The starting design is a nanobody (VHH) of 112 residues, set against the ribonuclease P protein component of a Bacteroidales bacterium.

Target sequence: MRLFFGKSEKLTSEKEIDQLFLKGRSSFLYPIKSIYLINEEEATGSRVLITVSKKNLKNASDRNLVKRRLREAYRINSHQLKETLTEKNLNISLAFIYSSSKIISFDKIETLVIKHLSNLTAIIEKRE

Starting nanobody: EVQLVESGGGLVQAGGSLRLSCVASGITLNGLFNAWYRQPPGNERDWVATIGLASTAYADSVKGRFTVSRDNAKNTLYLQMNSLEPEDTATYYCWDFINEIWGQGTLVTVSS

Predicted structure:
Amino acid sequence: MRLFFGKSEKLTSEKEIDQLFLKGRSSFLYPIKSIYLINEEEATGSRVLITVSKKNLKNASDRNLVKRRLREAYRINSHQLKETLTEKNLNISLAFIYSSSKIISFDKIETLVIKHLSNLTAIIEKRE
Amino acid sequence: EVQLVESGGGLVQAGGSLRLSCVASGITLNGLFNAWYRQPPGNERDWVATIGLASTAYADSVKGRFTVSRDNAKNTLYLQMNSLEPEDTATYYCWDFINEIWGQGTLVTVSS
């Protein structure tokens, strides 16, 4: 199976989304916020929610553009995180939230997503 | 443009009830995660209750007495507060996690 951001990687369960927002830990690298929660499930893997603040980007086409850029950045840069989750036998829920009135370039979005993922991977690696 | 406006606060005797409302404009409150917080005089803002897509959650201090609900047709978040105690005295705020906005707050004072 080719690695891509498909339906098995989308966080769609309302209960899981609620738990992520209620119990998750956040990190903010302007203008991208990440939230993660390590799940008690036995299956390894990750599910991701990507959302864009309507307060900041009122135009639906602009929000969809930013969502596509975030998804692509995650898809091409999540390999190390996924390997680490498999090695640790862990499952996570993850969200990216975009909080700017300006649309930034894919290169900038990718740089920030890489940093979020690198920081998260380091946290997971230190877990016993 | 994008606002949350709380109302329904006031003075109430211990054991009484109040219903707080939070009306949103410029956003739809069906935005994944909404919450009530409160700030007692001279203290930090404390979490009270959360309503998500499928569930609700409450701080231990209010569980069983407070009920959070959301009316999508009215774009309004509610906090029903029963069996109020003096320790519930605070300014109550609603919050939208996705848009990271607070309302102006509504003061609840519970006298003994």

Residues are numbered sequentially along each chain, not by an antibody scheme. All structures and binding effects described here are computed, and none has been measured.

The nanobody's CDR2 lies along a target helix, where Leu53, Ala54 and Ser55 each make a backbone hydrogen bond to the target's Asp18. Further along that helix, the target's Phe21 is met by the binder's Phe33, Phe97 and Ile98, and the target's Leu22 by Phe33, Trp47 and Ala57. CDR3 also reaches a target loop comprising Ser53, Lys54 and Lys55, and forms a salt bridge with the target's Lys33 on a strand. Each mutant is built on the running best, initially this design, and compared with it.

The first mutant combines Ala54Arg, Ser55Gln and Ile98Val. Ala54 and Ser55 both bond to the target's Asp18, with Ala54 also touching Glu14, while Ile98 rests on the target's Phe21. Modeling suggests that, upon these mutations, the binder loses affinity for the target. No reliable pose emerges, so the new contacts are unknown. Longer side chains may crowd the Asp18 site, but the three changes cannot be separated.

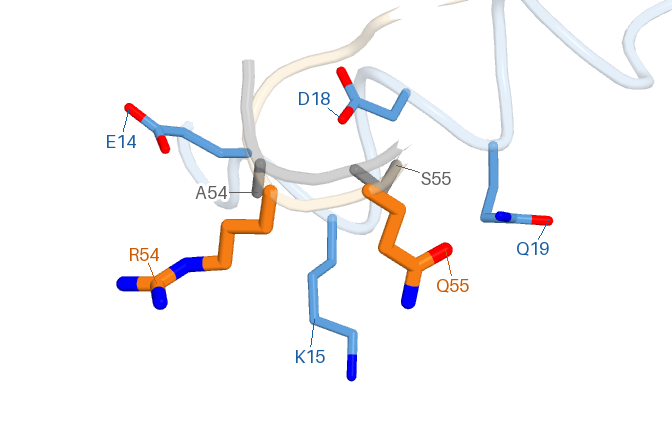
Ala54Arg and Ser55Gln, laid onto the earlier pose near the target's Glu14 and Asp18, with old side chains gray, new ones orange and target residues blue. In every panel, a dashed line is a polar contact in that particular model; the text goes by what most predictions agree on, which may be fewer bonds.

Leu53Lys replaces a side chain that lies against the target's Glu14 and Ile17. Predicted affinity after this mutation stands below that of the running best. The complex cannot be placed with confidence. Although lysine could in principle pair with Glu14, the loss of a branched hydrophobic group beside Ile17 probably matters more.

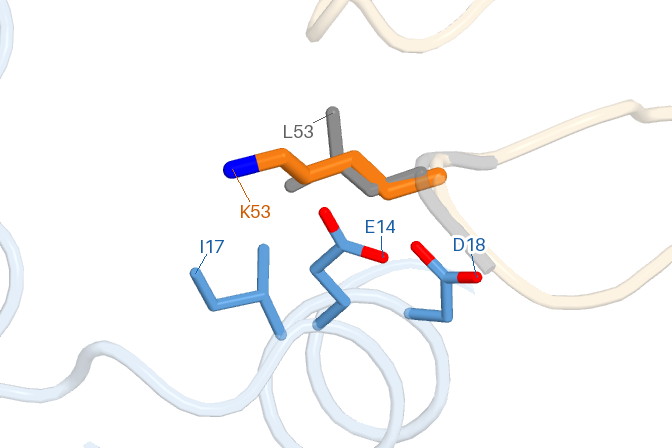
Leu53Lys beside the target's Glu14, Ile17 and Asp18.

Phe33Trp, Leu53Asn and Ala54Glu together alter the binder's contacts with the target's Phe21 and Leu22, and with Glu14, Ile17 and Asp18. It seems from the model that this set, when placed in the running best, is unfavorable to binding. The pose is uncertain. Asparagine offers Ile17 little nonpolar surface, and glutamate brings negative charge near two target acids; either could contribute.

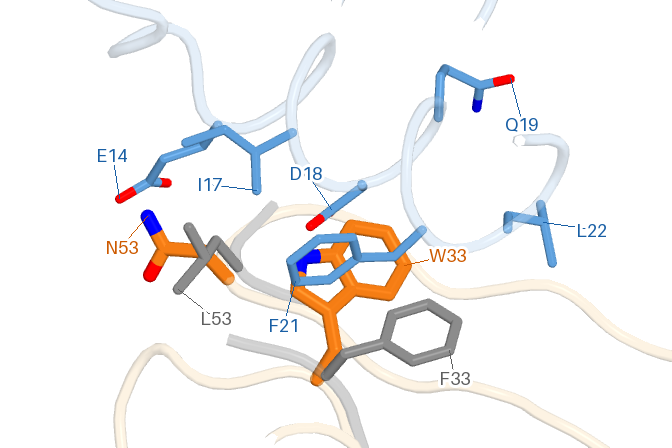
Phe33Trp and Leu53Asn, overlaid on the earlier pose by the target's Ile17, Phe21 and Leu22.

The next mutant carries Gly26Lys, Ser55Val and Phe97Leu. Gly26 has no lasting contact, Ser55 bonds to the target's Asp18 through both backbone and side chain, and Phe97 touches the target's Phe21. The computed outcome is a destabilized complex. No dependable geometry results, but valine has no hydroxyl to offer Asp18, which may account for part of the loss.

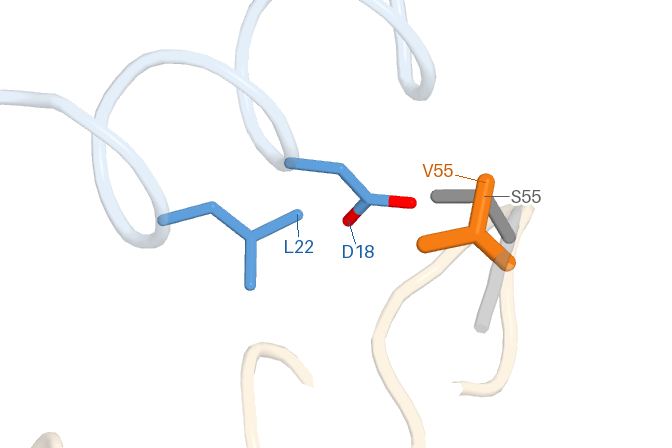
Ser55Val near the target's Asp18 and Leu22.

Leu53Ile, Phe97Leu and Ile98Pro change one residue lying on the target's Glu14 and Ile17 and two lying on its Phe21. This mutant is predicted to be affinity-lowering. Its placement is unresolved. Proline may distort CDR3 by restricting the backbone, and the result says little about the conservative change at position 53.

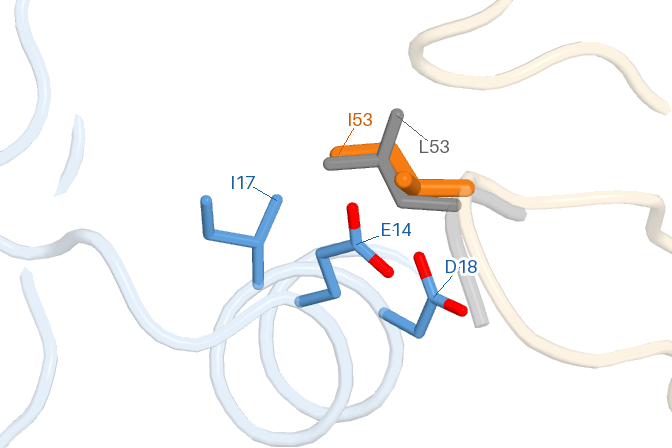
Leu53Ile with the target's Glu14, Ile17 and Asp18.

Phe33His and Phe97Val replace the two phenylalanines on the target's Phe21, and Gly52Val adds a side chain where glycine only grazes the target's Asp18. Once these are introduced, the modeled interaction weakens greatly. Without a credible pose, the cause remains open, though valine's branching next to the backbone could strain CDR2.

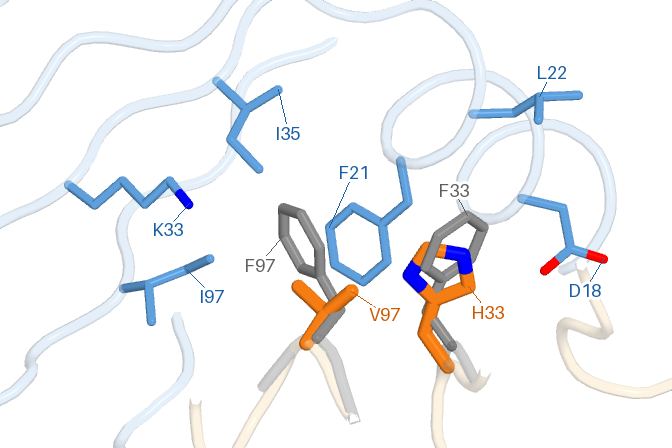
Phe33His and Phe97Val, superposed on the earlier pose around the target's Phe21, Leu22 and Ile35.

Phe33Tyr, Ser55Gly and Phe97Lys again change both rings at the target's Phe21, and also remove the hydroxyl that bonds to its Asp18. Modeling suggests that the binder loses affinity. No firm arrangement is found. Besides the missing hydrogen bond, a lysine at position 97 could be repelled by the target's nearby Lys33.

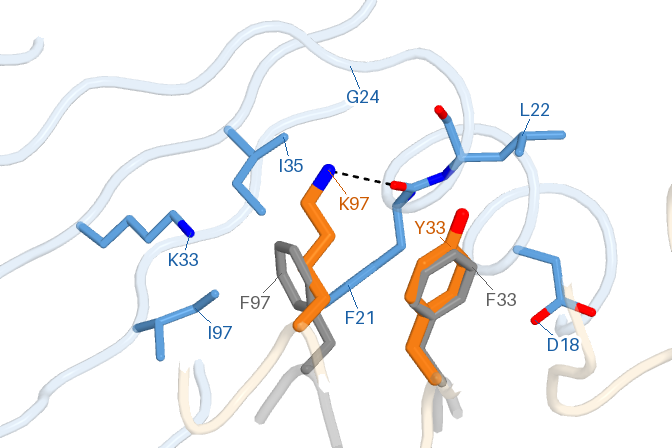
Phe33Tyr and Phe97Lys near the target's Phe21, Leu22 and Lys33.

Gly26Ser and Leu32Asn affect CDR1 residues with no steady hold on the target, and are joined by Leu53Ile, at the contact with the target's Glu14 and Ile17. Expected affinity stands below that of the running best. The pose is doubtful, and the original contacts do not explain the loss. A change in the shape of CDR1 is one possibility.

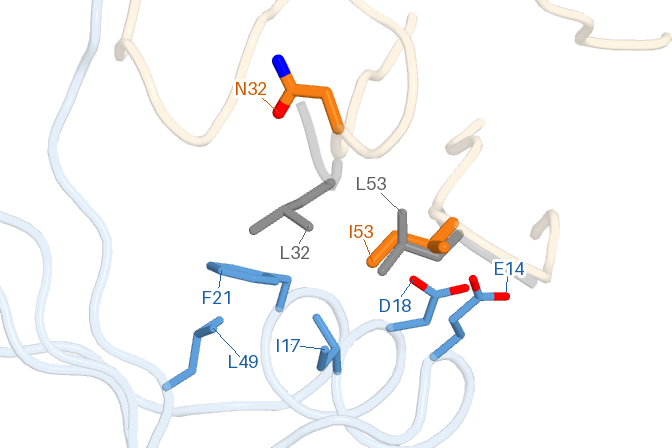
Leu53Ile and Leu32Asn with the target's Glu14, Ile17 and Phe21.

Leu53Glu puts an acid in place of the leucine on the target's Glu14 and Ile17. In the model, this mutation appears unfavorable to binding. It yields no trustworthy pose. Repulsion from Glu14 and Asp18 is plausible, but since lysine also fares poorly, the simpler inference is that this position needs a hydrophobic side chain.

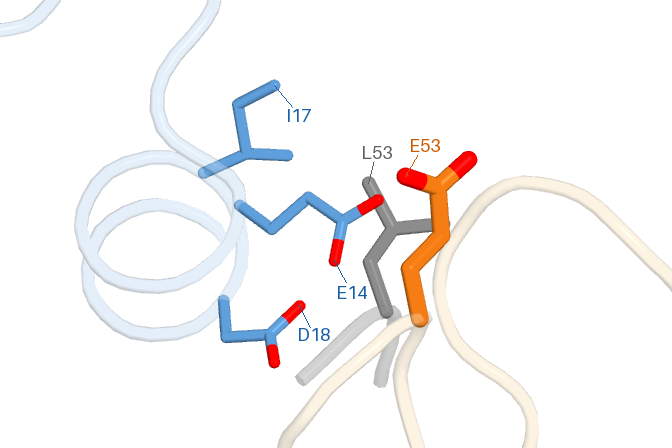
Leu53Glu, laid onto the earlier pose beside the target's Glu14, Ile17 and Asp18.

Gly52Lys introduces a long, basic side chain where the binder scarcely meets the target's Asp18. The predicted outcome is a severely destabilized complex. No settled pose shows why. The lysine might be confined at the interface without reaching an acid, a reminder that a nearby opposite charge does not guarantee a salt bridge.

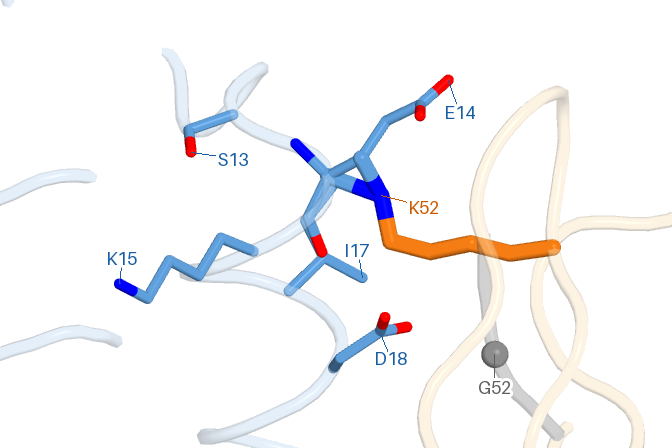
Gly52Lys near the target's Glu14, Lys15 and Asp18.

Glu100Gln neutralizes the binder's salt-bridge partner for the target's Lys33. This mutant is computed to be affinity-lowering. The binding mode becomes uncertain. Because glutamine keeps nearly the same size and shape, the negative charge is probably what matters.

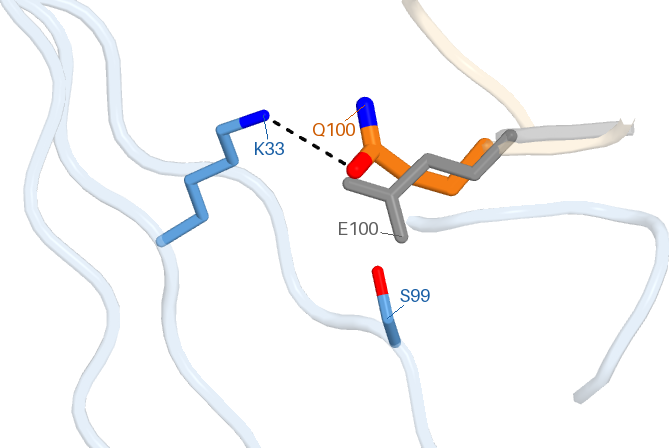
Glu100Gln with the target's Lys33 and Ser99.

Ser55Gly, now tested alone, removes the side chain that hydrogen-bonds to the target's Asp18. Once it is introduced, the predicted interaction weakens. The model offers no secure placement. Loss of the hydroxyl is the likely reason, consistent with the earlier mutants at this position, although glycine may also loosen the loop.

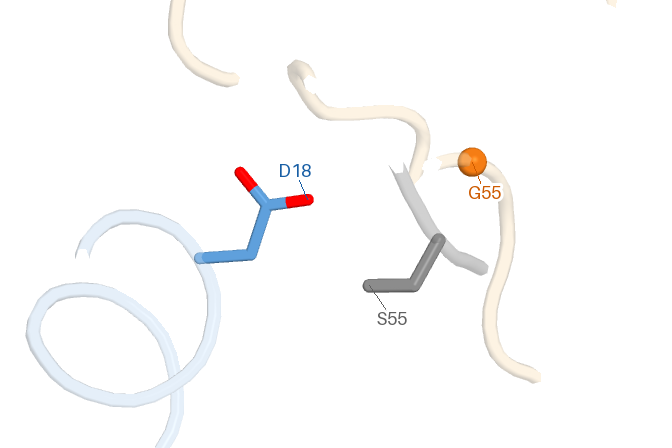
Ser55Gly beside the target's Asp18.

Ala54Pro changes a residue that touches the target's Glu14 and bonds through its backbone to Asp18. Modeling suggests that affinity falls. The pose is again unreliable, but the chemistry offers an explanation: proline has no backbone amide hydrogen to donate to the carboxylate.

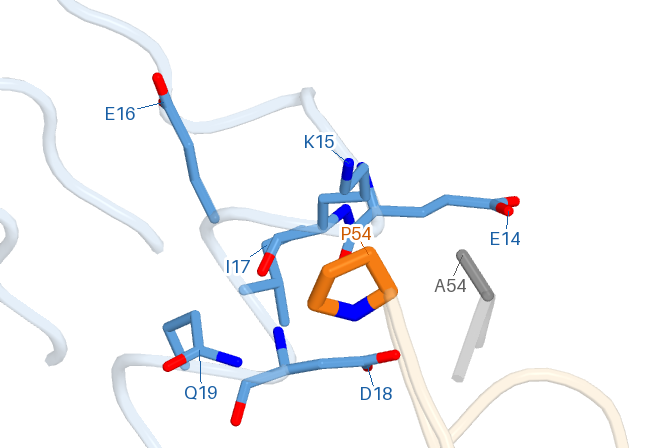
Ala54Pro, overlaid on the earlier pose near the target's Glu14, Lys15 and Asp18.

Asn99Asp acts at the target loop, where the asparagine bonds to Ser53 and to the backbone of Lys54 and Lys55, and rests against Lys55. Predicted affinity after this mutation stands above that of the running best. Aspartate retains all these contacts and adds a hydrogen bond from its own backbone to the target's Lys55. A carboxylate of similar size probably accepts the loop's hydrogen bonds more strongly and complements its lysines. This mutant becomes the running best.

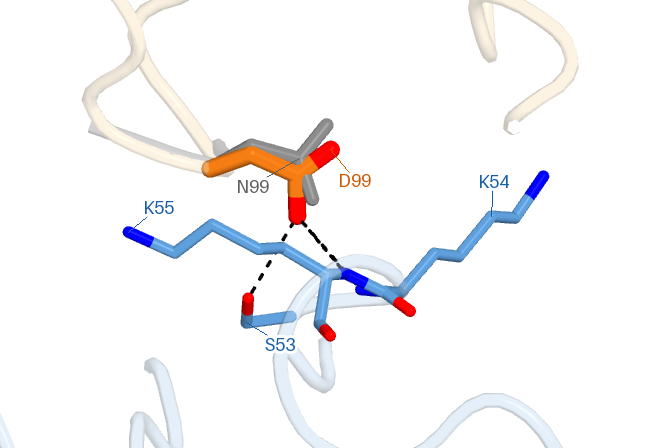
Asn99Asp at the target's Ser53, Lys54 and Lys55.

Gly52Leu places a hydrophobic side chain at the glycine that just brushes the target's Asp18. It seems from the model that this mutation is roughly inconsequential for binding. Leucine packs against the target's Asp18 and Leu22, but the binder's Phe33 loses Leu22, and Asp99 loses its added backbone bond. The site can evidently hold a sizable side chain, with gains and losses perhaps canceling. The mutation is not retained here.

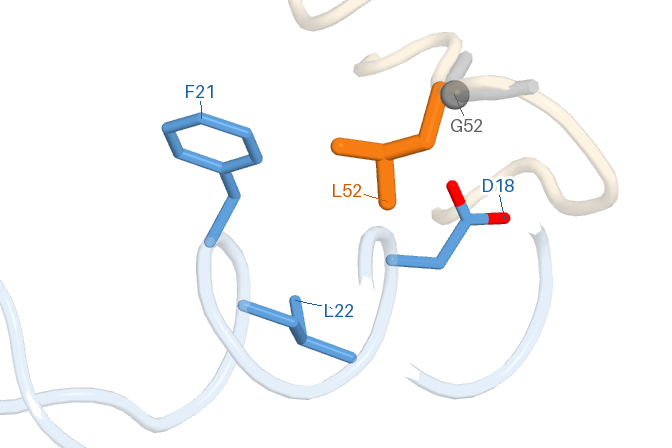
Gly52Leu with the target's Asp18, Phe21 and Leu22.

The next mutant combines Phe33Ala, Ala54Ser and Phe97Glu. In the running best, Phe33 touches the target's Phe21 and Leu22, Ala54 meets its Glu14 and Asp18, and Phe97 touches its Phe21 and Ile35. The computed outcome is a stabilized complex. Ala33 keeps only the Phe21 contact. Ser54 preserves alanine's contacts and adds a side-chain hydrogen bond to Asp18, while Glu97 stays on Phe21, leaves Ile35 and forms a salt bridge with the target's Lys33. The new polar interactions may outweigh the lost packing, though no single mutation can be credited. All three are carried forward.

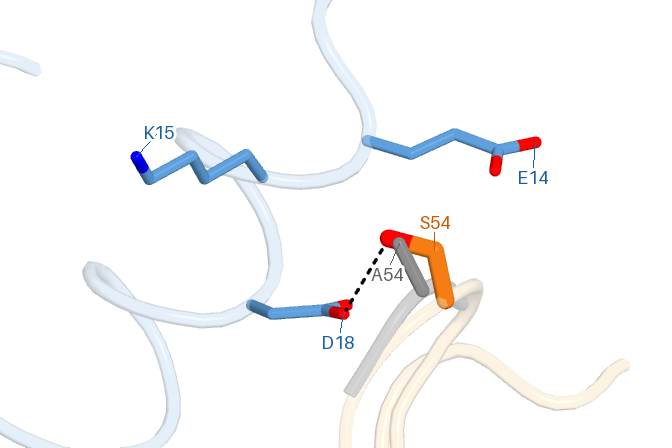
Ala54Ser beside the target's Glu14, Lys15 and Asp18.

Gly52Arg, Asp99Tyr and Glu100Asp alter, respectively, the marginal contact with the target's Asp18, the hydrogen bonds to its lysine-rich loop, and a salt bridge to its Lys33. This mutant is predicted to be strongly affinity-lowering. No convincing pose is obtained. Arginine may share lysine's difficulty at position 52, tyrosine is unlikely to reproduce aspartate's compact bonding, and the shorter acid at position 100 may fall short of Lys33.

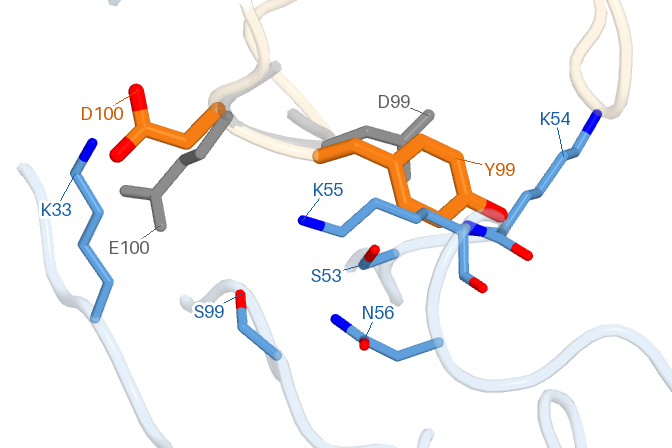
Asp99Tyr and Glu100Asp, superposed on the earlier pose near the target's Lys33, Ser53, Lys54 and Lys55.

Asn34Leu, Gly52Leu and Leu53Ile change a residue with no stable target contact, the glycine at the edge of the target's Asp18, and the leucine on its Glu14 and Ile17. Once they are introduced, the modeled interaction strengthens greatly. Leu52 packs on the target's Asp18 and Leu22, Ile53 keeps its predecessor's contacts, and Leu34 stays off the target. Meanwhile, Glu97 loses both Phe21 and its salt bridge, and Asp99 its added backbone bond.

These contacts do not fully explain so large a gain. Leu52 may fit better now that position 33 is alanine and no longer competes for the target's Leu22, and Leu34 may help support the loops, but neither idea is tested alone. All three mutations are kept.

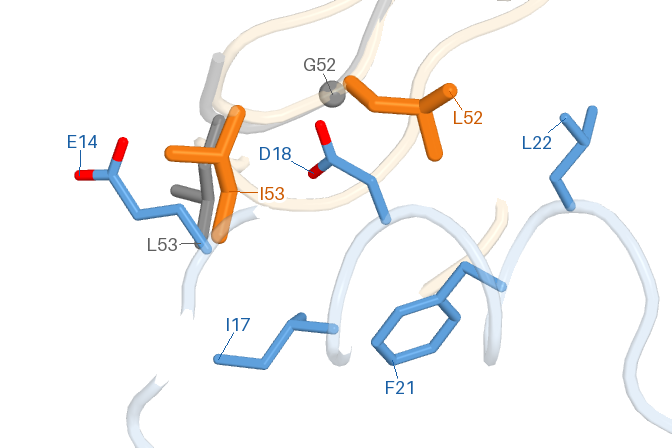
Leu53Ile and Gly52Leu along the target's Glu14, Ile17, Asp18, Phe21 and Leu22.

This last mutant is the best design overall, with a confidently modeled interface and predicted binding far better than that of the start. It carries Phe33Ala, Asn34Leu, Gly52Leu, Leu53Ile, Ala54Ser, Phe97Glu and Asn99Asp.

Final nanobody: EVQLVESGGGLVQAGGSLRLSCVASGITLNGLALAWYRQPPGNERDWVATILISSTAYADSVKGRFTVSRDNAKNTLYLQMNSLEPEDTATYYCWDEIDEIWGQGTLVTVSS

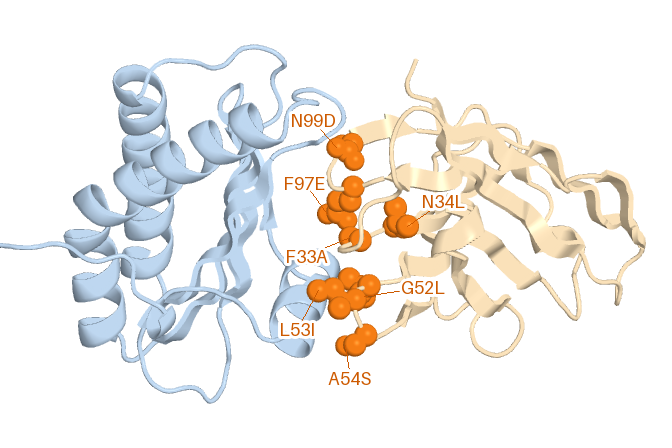
The whole final complex, with the target pale blue, the binder pale orange, and side chains that differ from the start as orange spheres.

Taken together, the predictions favor a binder that surrounds the target's Asp18 with hydrogen-bond donors and covers the neighboring helix with aliphatic side chains. The backbone at binder positions 53 to 55 and serines at 54 and 55 serve Asp18. Isoleucine or leucine at 53 suits the target's Ile17, while Leu52, in the company of a small residue at 33, joins Ala57 on the target's Leu22. The target's Phe21 needs no aromatic partner, being covered in the final model by the binder's Leu32, Ala33 and Ile98.

On the basic side of the site, the predictions favor acids: aspartate at binder position 99 for the target's Ser53, Lys54 and Lys55, flanked by packing from the binder's Ile27 and Ile101, and glutamate at 100 for the target's Lys33. The case for Glu97 is weaker, since its salt bridge does not persist. The changes to avoid, by these predictions, are a basic residue at 52, either charge at 53, proline at 54, loss of the hydroxyl at 55, and loss of the negative charge at 100.